# Mutations at the interface between a nanobody and dihydroneopterin aldolase

A helical leucine stood out on the target, 7,8-dihydroneopterin aldolase from Hyphomicrobiales, because framework and CDR side chains of the starting nanobody converged on it. Around it lay glutamates, arginines, a histidine and a largely nonpolar loop.

Target sequence: MSDRIFLRGVQVHGRHGVFEEERRLGQRFIFDVDYWLDASVPARTDDVASSVSYADIHAAIVEIGAGEPVALLETLAENLAQTILGRFPAIEQVRIEVHKPSAPIVGIFSDVGVEIIRRRP

Starting nanobody sequence: QWQLVESGGGLVQAGGSLRLSCTASGFTGIAITMGWYRQTAGNEREWVAFIYNNGDIDYADSVKGRFTISRDNAKNTVYLQMNSLKPEDTAVYYCATLVLDGDLMYDYWGQGTPVTVSS

Modelled complex:
Amino acid sequence: MSDRIFLRGVQVHGRHGVFEEERRLGQRFIFDVDYWLDASVPARTDDVASSVSYADIHAAIVEIGAGEPVALLETLAENLAQTILGRFPAIEQVRIEVHKPSAPIVGIFSDVGVEIIRRRP
Amino acid sequence: QWQLVESGGGLVQAGGSLRLSCTASGFTGIAITMGWYRQTAGNEREWVAFIYNNGDIDYADSVKGRFTISRDNAKNTVYLQMNSLKPEDTAVYYCATLVLDGDLMYDYWGQGTPVTVSS
């Protein structure tokens, strides 16, 4: 049995991108994260220690999102997914959506982003 | 030829207000982001507030609710209204912009305007 916990719209100031100039200023990145685990024990015991707190996932998002710059959104999403799966063994699957609404391309648009889904082998 | 000029800094008592202005001139290309950074002695510049070309606005947690960024595109000017100032806000404030000109990206920075908040 696998239950889903999620965070939506986590905003982080990050320095990711292919241009050194955009890395120097930074910009807003927005993360949506879903993670799947068995929530039946913490639901019965009301014990956060038997679950993976969304506060811990939020901290991982901020760490990766505000951390070491990478060039590609795909790399950023992959790094976050691998960090979450590596740190939280109870998590069976993670979905990461990374948004870069201020991507430096000519034109007017609402959003640019990437979605990845990663499972434990 | 590409210049950002800050103004409005100065000395103010804690709880007071200041309004910073940043006027840009000489730009070719499209400004993607305009915003404010601040720097205390011996520390890296830290992000304060951004306004993006789509009108979205971001603030650092330490200034949310107290500072307001705005832009007047006709004047090529960005403002930072700073209210409820604290001694911790004492810094040199820099205006910065990210500009896309064709395939080339440029970042421009002002010279800074000092702000001192006395207790």
């Amino acid at each position: 049995m696998s239950d889903r916990i999620f965070l939506r719209g986590v905003q982080v100031h990050g320095r990711h991108g292919v241009f050194e100039e955009e890395r120097r200023l930074g910009q807003r990145f927005i993360f949506d994260v879903d993670y799947w685990l068995d929530a039946s024990v913490p639901a019965r015991t009301d014990d956060v220690a038997s679950s993976v707190s969304y506060a811990d996932i939020h901290a991982a998002i901020v760490e990766i999102g505000a951390g070491e710059p990478v060039a590609l959104l795909e790399t950023l999403a992959e790094n976050l997914a691998q960090t979450i799966l590596g740190r939280f063994p109870a998590i069976e699957q993670v979905r990461i959506e990374v948004h870069k609404p201020s991507a430096p391309i000519v034109g007017i648009f609402s959003d640019v982003g990437v979605e990845i889904i990663r499972r434990r082998p | 030829q590409w210049q950002l000029v800050e103004s409005g800094g100065g000395l103010v008592q804690a709880g007071g207000s200041l309004r910073l202005s940043c006027t840009a001139s000489g730009f070719t290309g499209i400004a993607i982001t305009m915003g404010w950074y601040r720097q205390t002695a011996g520390n890296e510049r830290e992000w304060v507030a951004f306004i993006y070309n789509n009108g979205d606005i971001d603030y650092a947690d330490s200034v949310k609710g107290r500072f307001t960024i705005s832009r007047d595109n006709a004047k090529n000017t960005v403002y930072l209204q700073m209210n409820s100032l604290k001694p911790e806000d004492t810094a040199v404030y820099y205006c910065a912009t990210l500009v896309l000109d064709g395939d080339l990206m440029y970042d421009y920075w002002g010279q800074g305007t000092p702000v001192t908040v006395s207790s």

All structures and binding outcomes described here were computed, and none was measured. Residues are numbered sequentially along each chain, not by an antibody scheme. Each mutant was made from the best design so far and replaced it only if predicted to bind better.

## M105L

The binder's Met105, in CDR3, rested against target residues Phe19, Glu21 and Pro104. With M105L, predicted binding improved over the starting design, and the mutation was kept. Leucine retained those neighbours and added Glu22, suggesting that its branched shape suited this partly nonpolar patch.

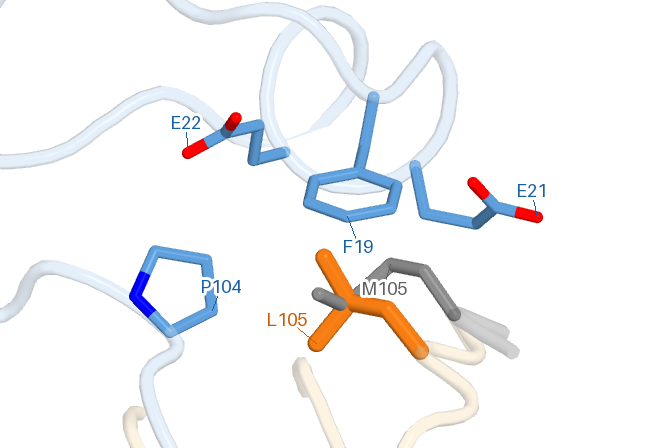
M105L is shown with the old side chain in gray, the new one in orange, and target residues Phe19, Glu21, Glu22 and Pro104 in blue. Each close-up shows one of several predicted models, with close polar atoms joined by dashes; the text counts only contacts that most of the models share.

## I57M + L98Y

The backbone of binder Ile57, in CDR2, hydrogen-bonded to target Arg28, while Leu98, in CDR3, lay against target Glu21 and Glu22. With I57M + L98Y, the binder was expected to bind less tightly. Tyr98 added contacts with target Leu25 and Gly26, but Met57 made no steady contact, and binder Asp58 lost its salt bridge to Arg28. Either mutation could have been responsible.

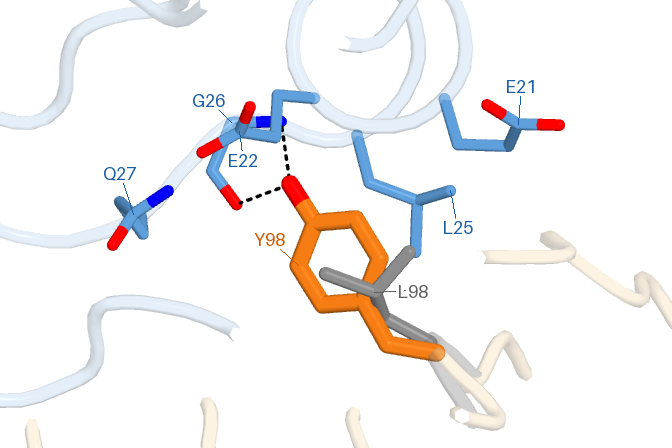
L98Y is shown with target Glu21, Glu22, Leu25, Gly26 and Gln27.

## L105N

Binder Leu105 touched target Phe19, Glu21, Glu22 and Pro104. After L105N, the binder showed a predicted loss in affinity. Both position 105 and binder Leu98 lost contact with Glu22. A polar amide was probably a poor partner for the phenylalanine and proline rings.

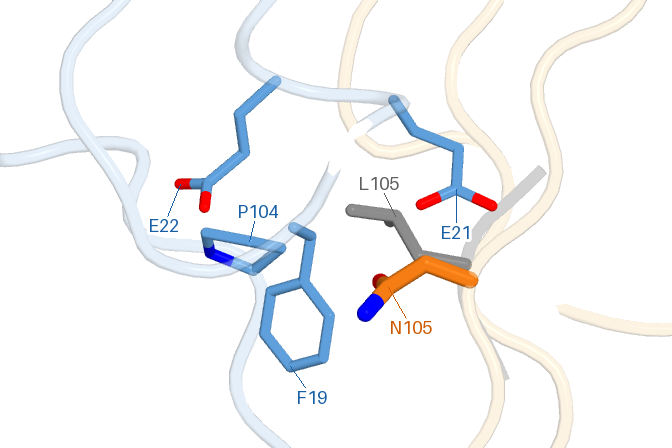
L105N is shown with target Phe19, Glu21, Glu22 and Pro104.

## D58L + L100I

Binder Asp58 formed a salt bridge with target Arg28, and binder Leu100 met the target loop at Ile105 and Val106. With D58L + L100I, modelled binding deteriorated. Leu58 lay instead along target Gln11, Val12 and His13, while Ile100 shifted to Pro104 and Ile105. Binder Tyr52 also lost its hydrogen bond to the Arg28 backbone. A looser hold on Arg28 may explain the result, although the mutations were not separated.

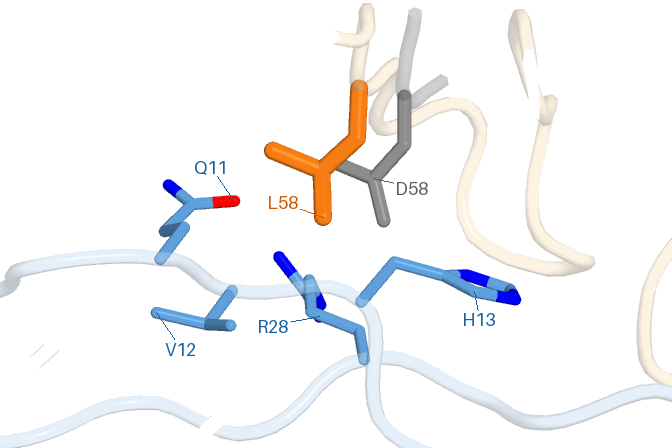
D58L is shown with target Gln11, Val12, His13 and Arg28.

## N53K + Y106K

Binder Asn53 had no steady target contact, and binder Tyr106 only grazed target Glu21. With N53K + Y106K, the binder was expected to bind more tightly, and both mutations were carried forward. Lys53 merely brushed target Gly107, as Lys106 did Glu21, so direct contacts did not explain the gain. Added positive charge may have complemented the target's acidic residues, but neither lysine could be credited alone.

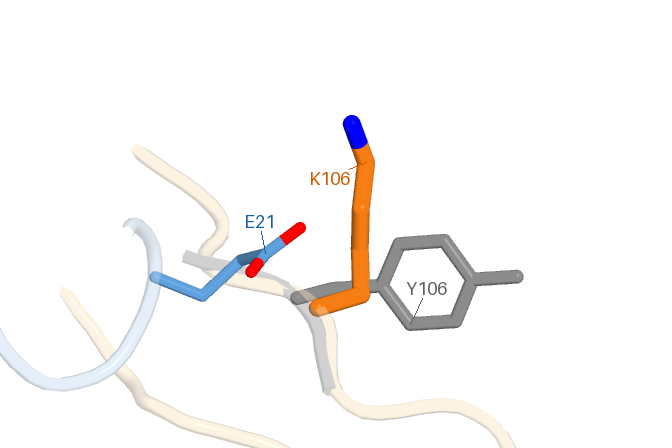
Y106K is shown with target Glu21.

## F50Q

The binder's Phe50, in CDR2, sat against target His13, Leu25 and Gly26. After F50Q, the binder showed a predicted gain in affinity and became the best design so far. Glutamine hydrogen-bonded to His13 and the Gly26 backbone, apparently satisfying polar groups that a phenyl ring could only cover.

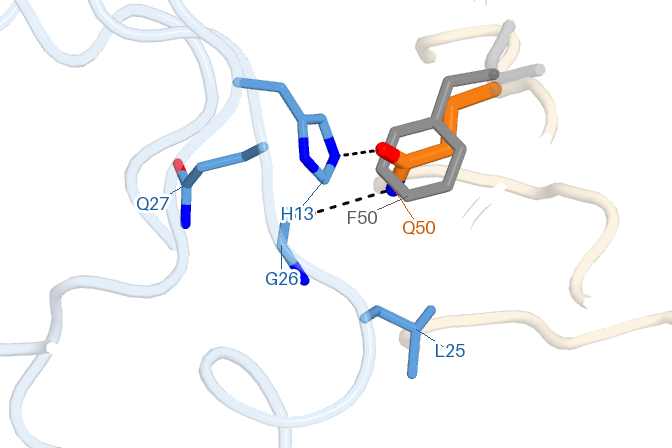
F50Q is shown with target His13, Leu25, Gly26 and Gln27.

## D56N

Binder Asp56 lay against target Arg28 and formed a salt bridge with it. With D56N, computed binding remained essentially unchanged, so aspartate stayed. Asparagine kept the contact without the charge pairing, which was perhaps dispensable because binder Asp58 also paired with Arg28.

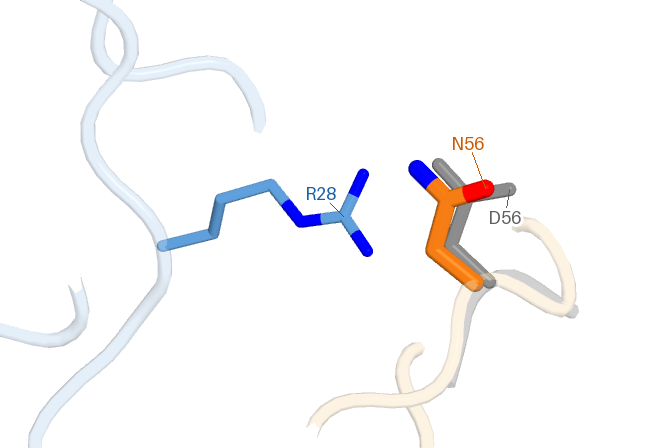
D56N is shown with target Arg28.

## D107N

Binder Asp107 paired with target Arg24 and touched Leu25, but sat close to the like charge of Glu21. With D107N, the binder was expected to bind about as tightly, and the mutation was not kept. Asparagine hydrogen-bonded to Arg24 and the Glu21 backbone. These bonds and the relief of repulsion may have offset the lost salt bridge.

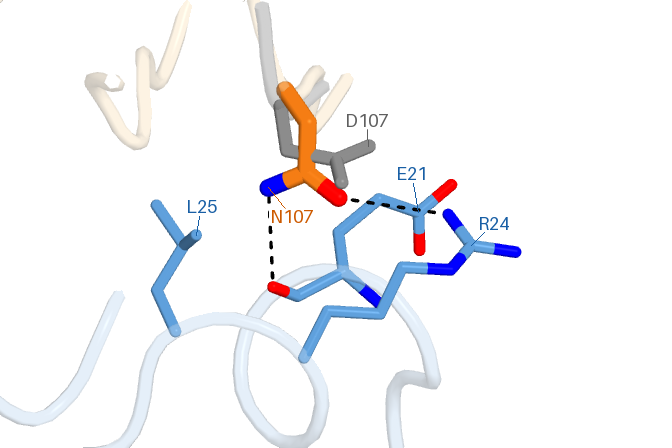
D107N is shown with target Glu21, Arg24 and Leu25.

## L98Y

Binder Leu98, which lay against target Glu21 and Glu22, was now changed to tyrosine alone. After L98Y, predicted affinity fell relative to the best design so far. Tyrosine left both glutamates, touching target Leu25 and hydrogen-bonding to Gln27 instead. The ring probably fitted poorly in the space that leucine had filled.

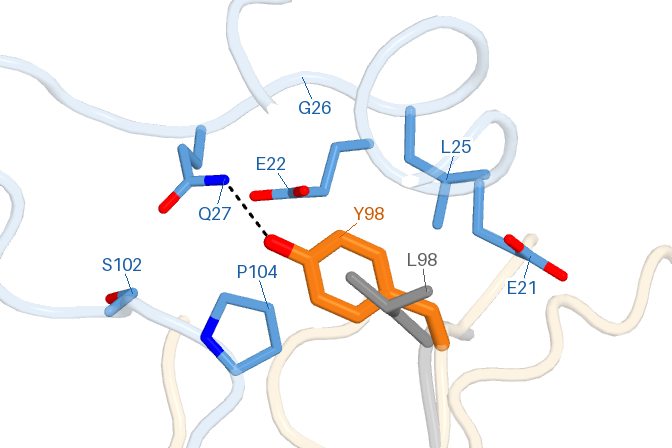
L98Y is shown with target residues including Glu21, Glu22, Leu25 and Gln27.

## D107F

D107F replaced the binder aspartate that paired with target Arg24 and touched Glu21 and Leu25. Modelled binding deteriorated sharply. Phenylalanine rested against the same residues but offered no polar bond. Since asparagine had been tolerated, the likely cause was lost hydrogen bonding or added bulk, more than lost charge.

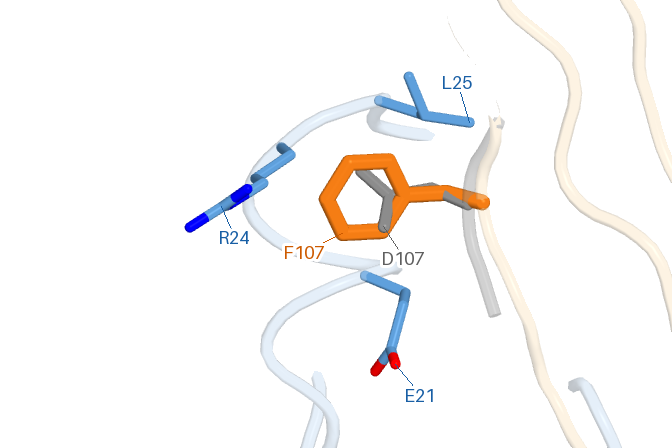
D107F is shown with target Glu21, Arg24 and Leu25.

## G102F

Binder Gly102, in CDR3, made only glancing contact with target Val106. With G102F, the binder was expected to bind about as tightly, and glycine was retained. Phenylalanine also scarcely reached Val106, suggesting that this position lay at the margin of the interface.

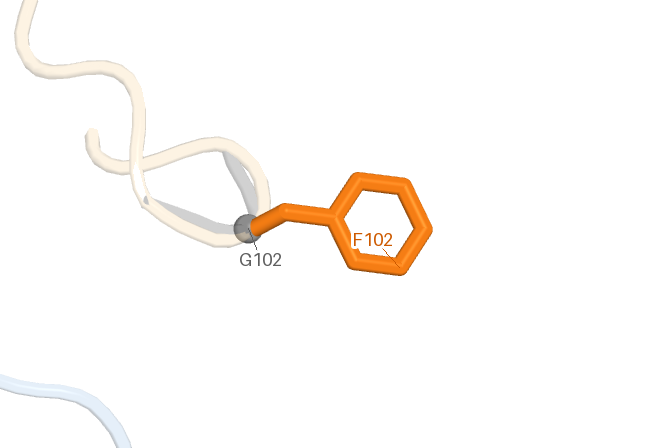
G102F is shown with no target residue near enough to be drawn.

## Y52P

Binder Tyr52 lay along target Gln27 and Arg28 and hydrogen-bonded to the Arg28 backbone. After Y52P, the binder showed a predicted loss in affinity. Proline only skimmed target Ser102, and binder Gln50 lost its bond to target His13. Removing tyrosine's contacts probably mattered, and proline may also have distorted CDR2.

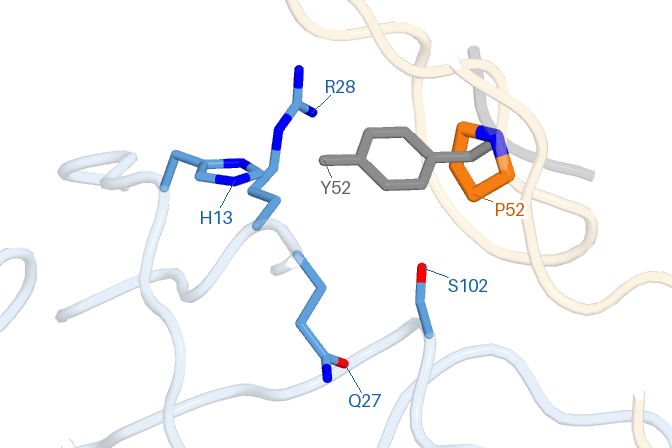
Y52P is shown with target His13, Gln27, Arg28 and Ser102.

## Q50F + D58E

Binder Gln50 hydrogen-bonded to target His13 and Gly26, while binder Asp58 paired with target Arg28. With Q50F + D58E, computed binding worsened. Phe50 touched His13 and Leu25 without polar bonds, and Glu58 bonded to His13 while meeting Arg28 without a salt bridge. Binder Ile57 also lost its backbone bond to Arg28. The decline was consistent with undoing F50Q, leaving the effect of D58E uncertain.

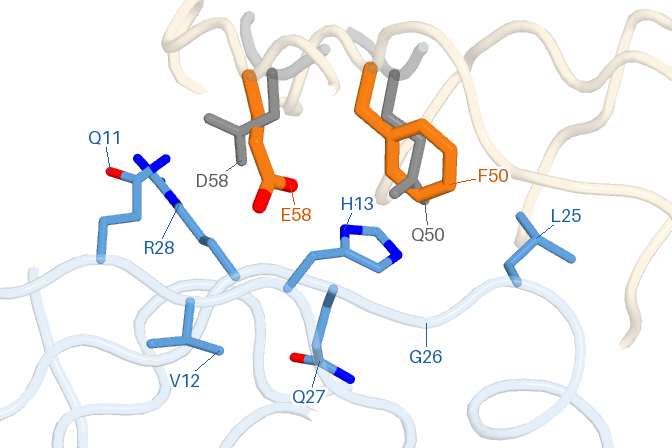
Q50F + D58E is shown with target residues including His13, Leu25, Gly26 and Arg28.

## Q50F + L105M

Q50F + L105M restored starting residues in place of binder Gln50, bonded to target His13 and Gly26, and binder Leu105, set against target Phe19, Glu21 and Pro104. The mutant was expected to bind far less tightly. Phe50 again lacked the hydrogen bonds, whereas Met105 kept leucine's partners. Both reversions plausibly contributed, given the earlier single mutants, although the contacts revealed no cost for methionine.

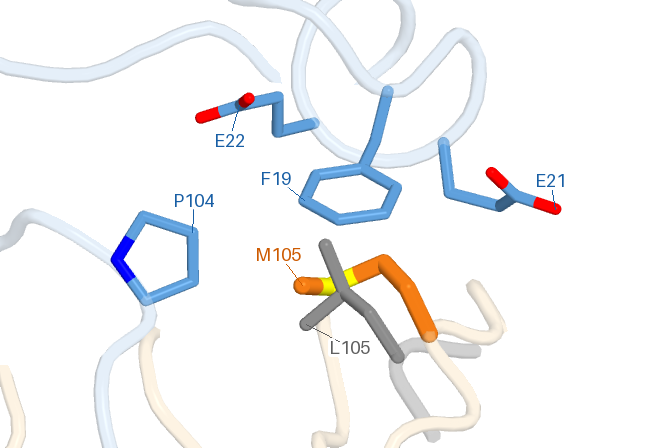
L105M is shown with target Phe19, Glu21, Glu22 and Pro104.

## Y52D

Binder Tyr52 contacted target Gln27 and Arg28, including the arginine's backbone. After Y52D, predicted affinity declined. Aspartate gained a salt bridge to Arg28 and a hydrogen bond to target Ser102, but tyrosine's contacts disappeared, as did the bonds from binder Gln50 to His13 and binder Ile57 to Arg28. Another charge pair apparently could not replace this network.

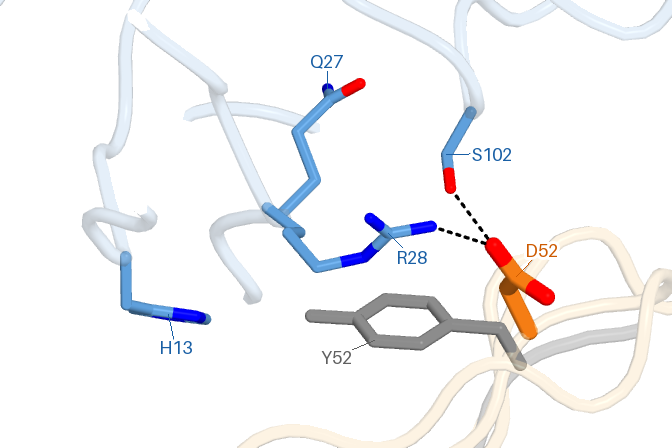
Y52D is shown with target His13, Gln27, Arg28 and Ser102.

## L98R

L98R put a positive charge where binder Leu98 met target Glu21 and Glu22. Predicted binding deteriorated greatly. The complex could not be modelled reliably, so no contacts were available to explain the loss. Nearby glutamates were evidently not enough to favor arginine here.

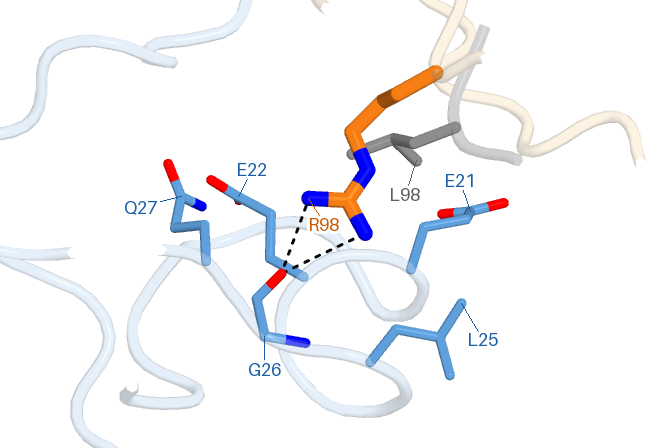
L98R is shown with target Glu21, Glu22, Leu25, Gly26 and Gln27.

## L105V

Binder Leu105 rested on target Phe19, Glu21 and Pro104. With L105V, the binder was expected to bind about as tightly, and leucine stayed. Valine lost Glu21 but kept Phe19 and Pro104, suggesting that a branched, nonpolar side chain against those rings was sufficient.

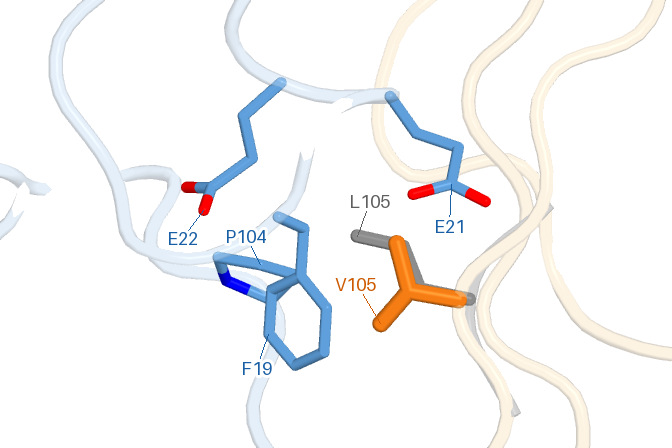
L105V is shown with target Phe19, Glu21, Glu22 and Pro104.

## L98T

Binder Leu98 spanned target Glu21 and Glu22. After L98T, the binder showed a large predicted loss in affinity. Threonine touched Glu21 and Leu25 but no longer reached Glu22. Together with the tyrosine and arginine mutants, this suggested a preference for leucine's size and nonpolar surface, perhaps against the glutamates' methylene groups.

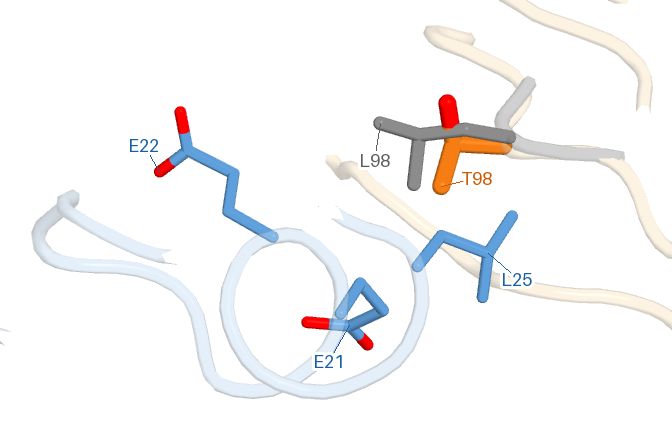
L98T is shown with target Glu21, Glu22 and Leu25.

## M105L + N53K + Y106K + F50Q

The best design overall combined M105L, N53K, Y106K and F50Q. It was predicted to bind far better than the starting nanobody, and its interface was modelled with confidence.

Final sequence: QWQLVESGGGLVQAGGSLRLSCTASGFTGIAITMGWYRQTAGNEREWVAQIYKNGDIDYADSVKGRFTISRDNAKNTVYLQMNSLKPEDTAVYYCATLVLDGDLLKDYWGQGTPVTVSS

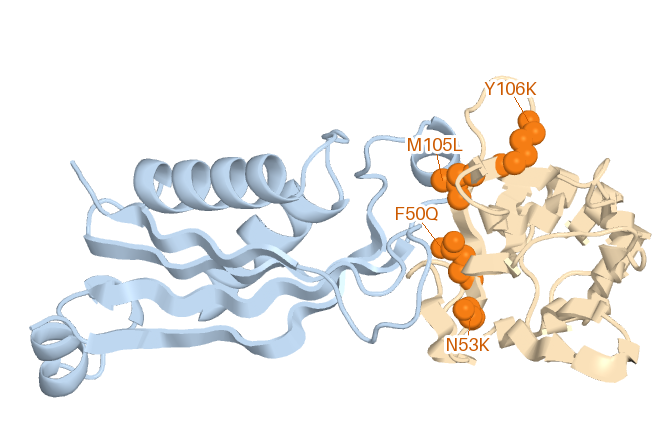
The whole final complex is shown with the target in pale blue, the binder in pale orange, and side chains differing from the start as orange spheres.

For this target, the predictions favored aliphatic packing from CDR3 and hydrogen bonding from CDR2. In the binder, that meant leucine at 98 against target Glu21 and Glu22, leucine or valine at 105 against Phe19 and Pro104, glutamine at 50 bonding to His13 and Gly26, and tyrosine at 52 along Gln27 and Arg28. Position 107 suited a small polar partner for target Arg24, either aspartate or asparagine. The lysines at 53 and 106 were favored as a pair, while position 56 tolerated asparagine and 102 tolerated phenylalanine.

Binder Tyr37, Ala96 and Trp109 surrounded target Leu25 but were never varied. Binder Ile57 and Asp58 held target Arg28, and Leu100 covered the nonpolar loop, though none was tested alone. The predictions argued against replacing binder Leu98 or Tyr52, even with a seemingly complementary charge, and against asparagine at 105 or phenylalanine at 50 or 107.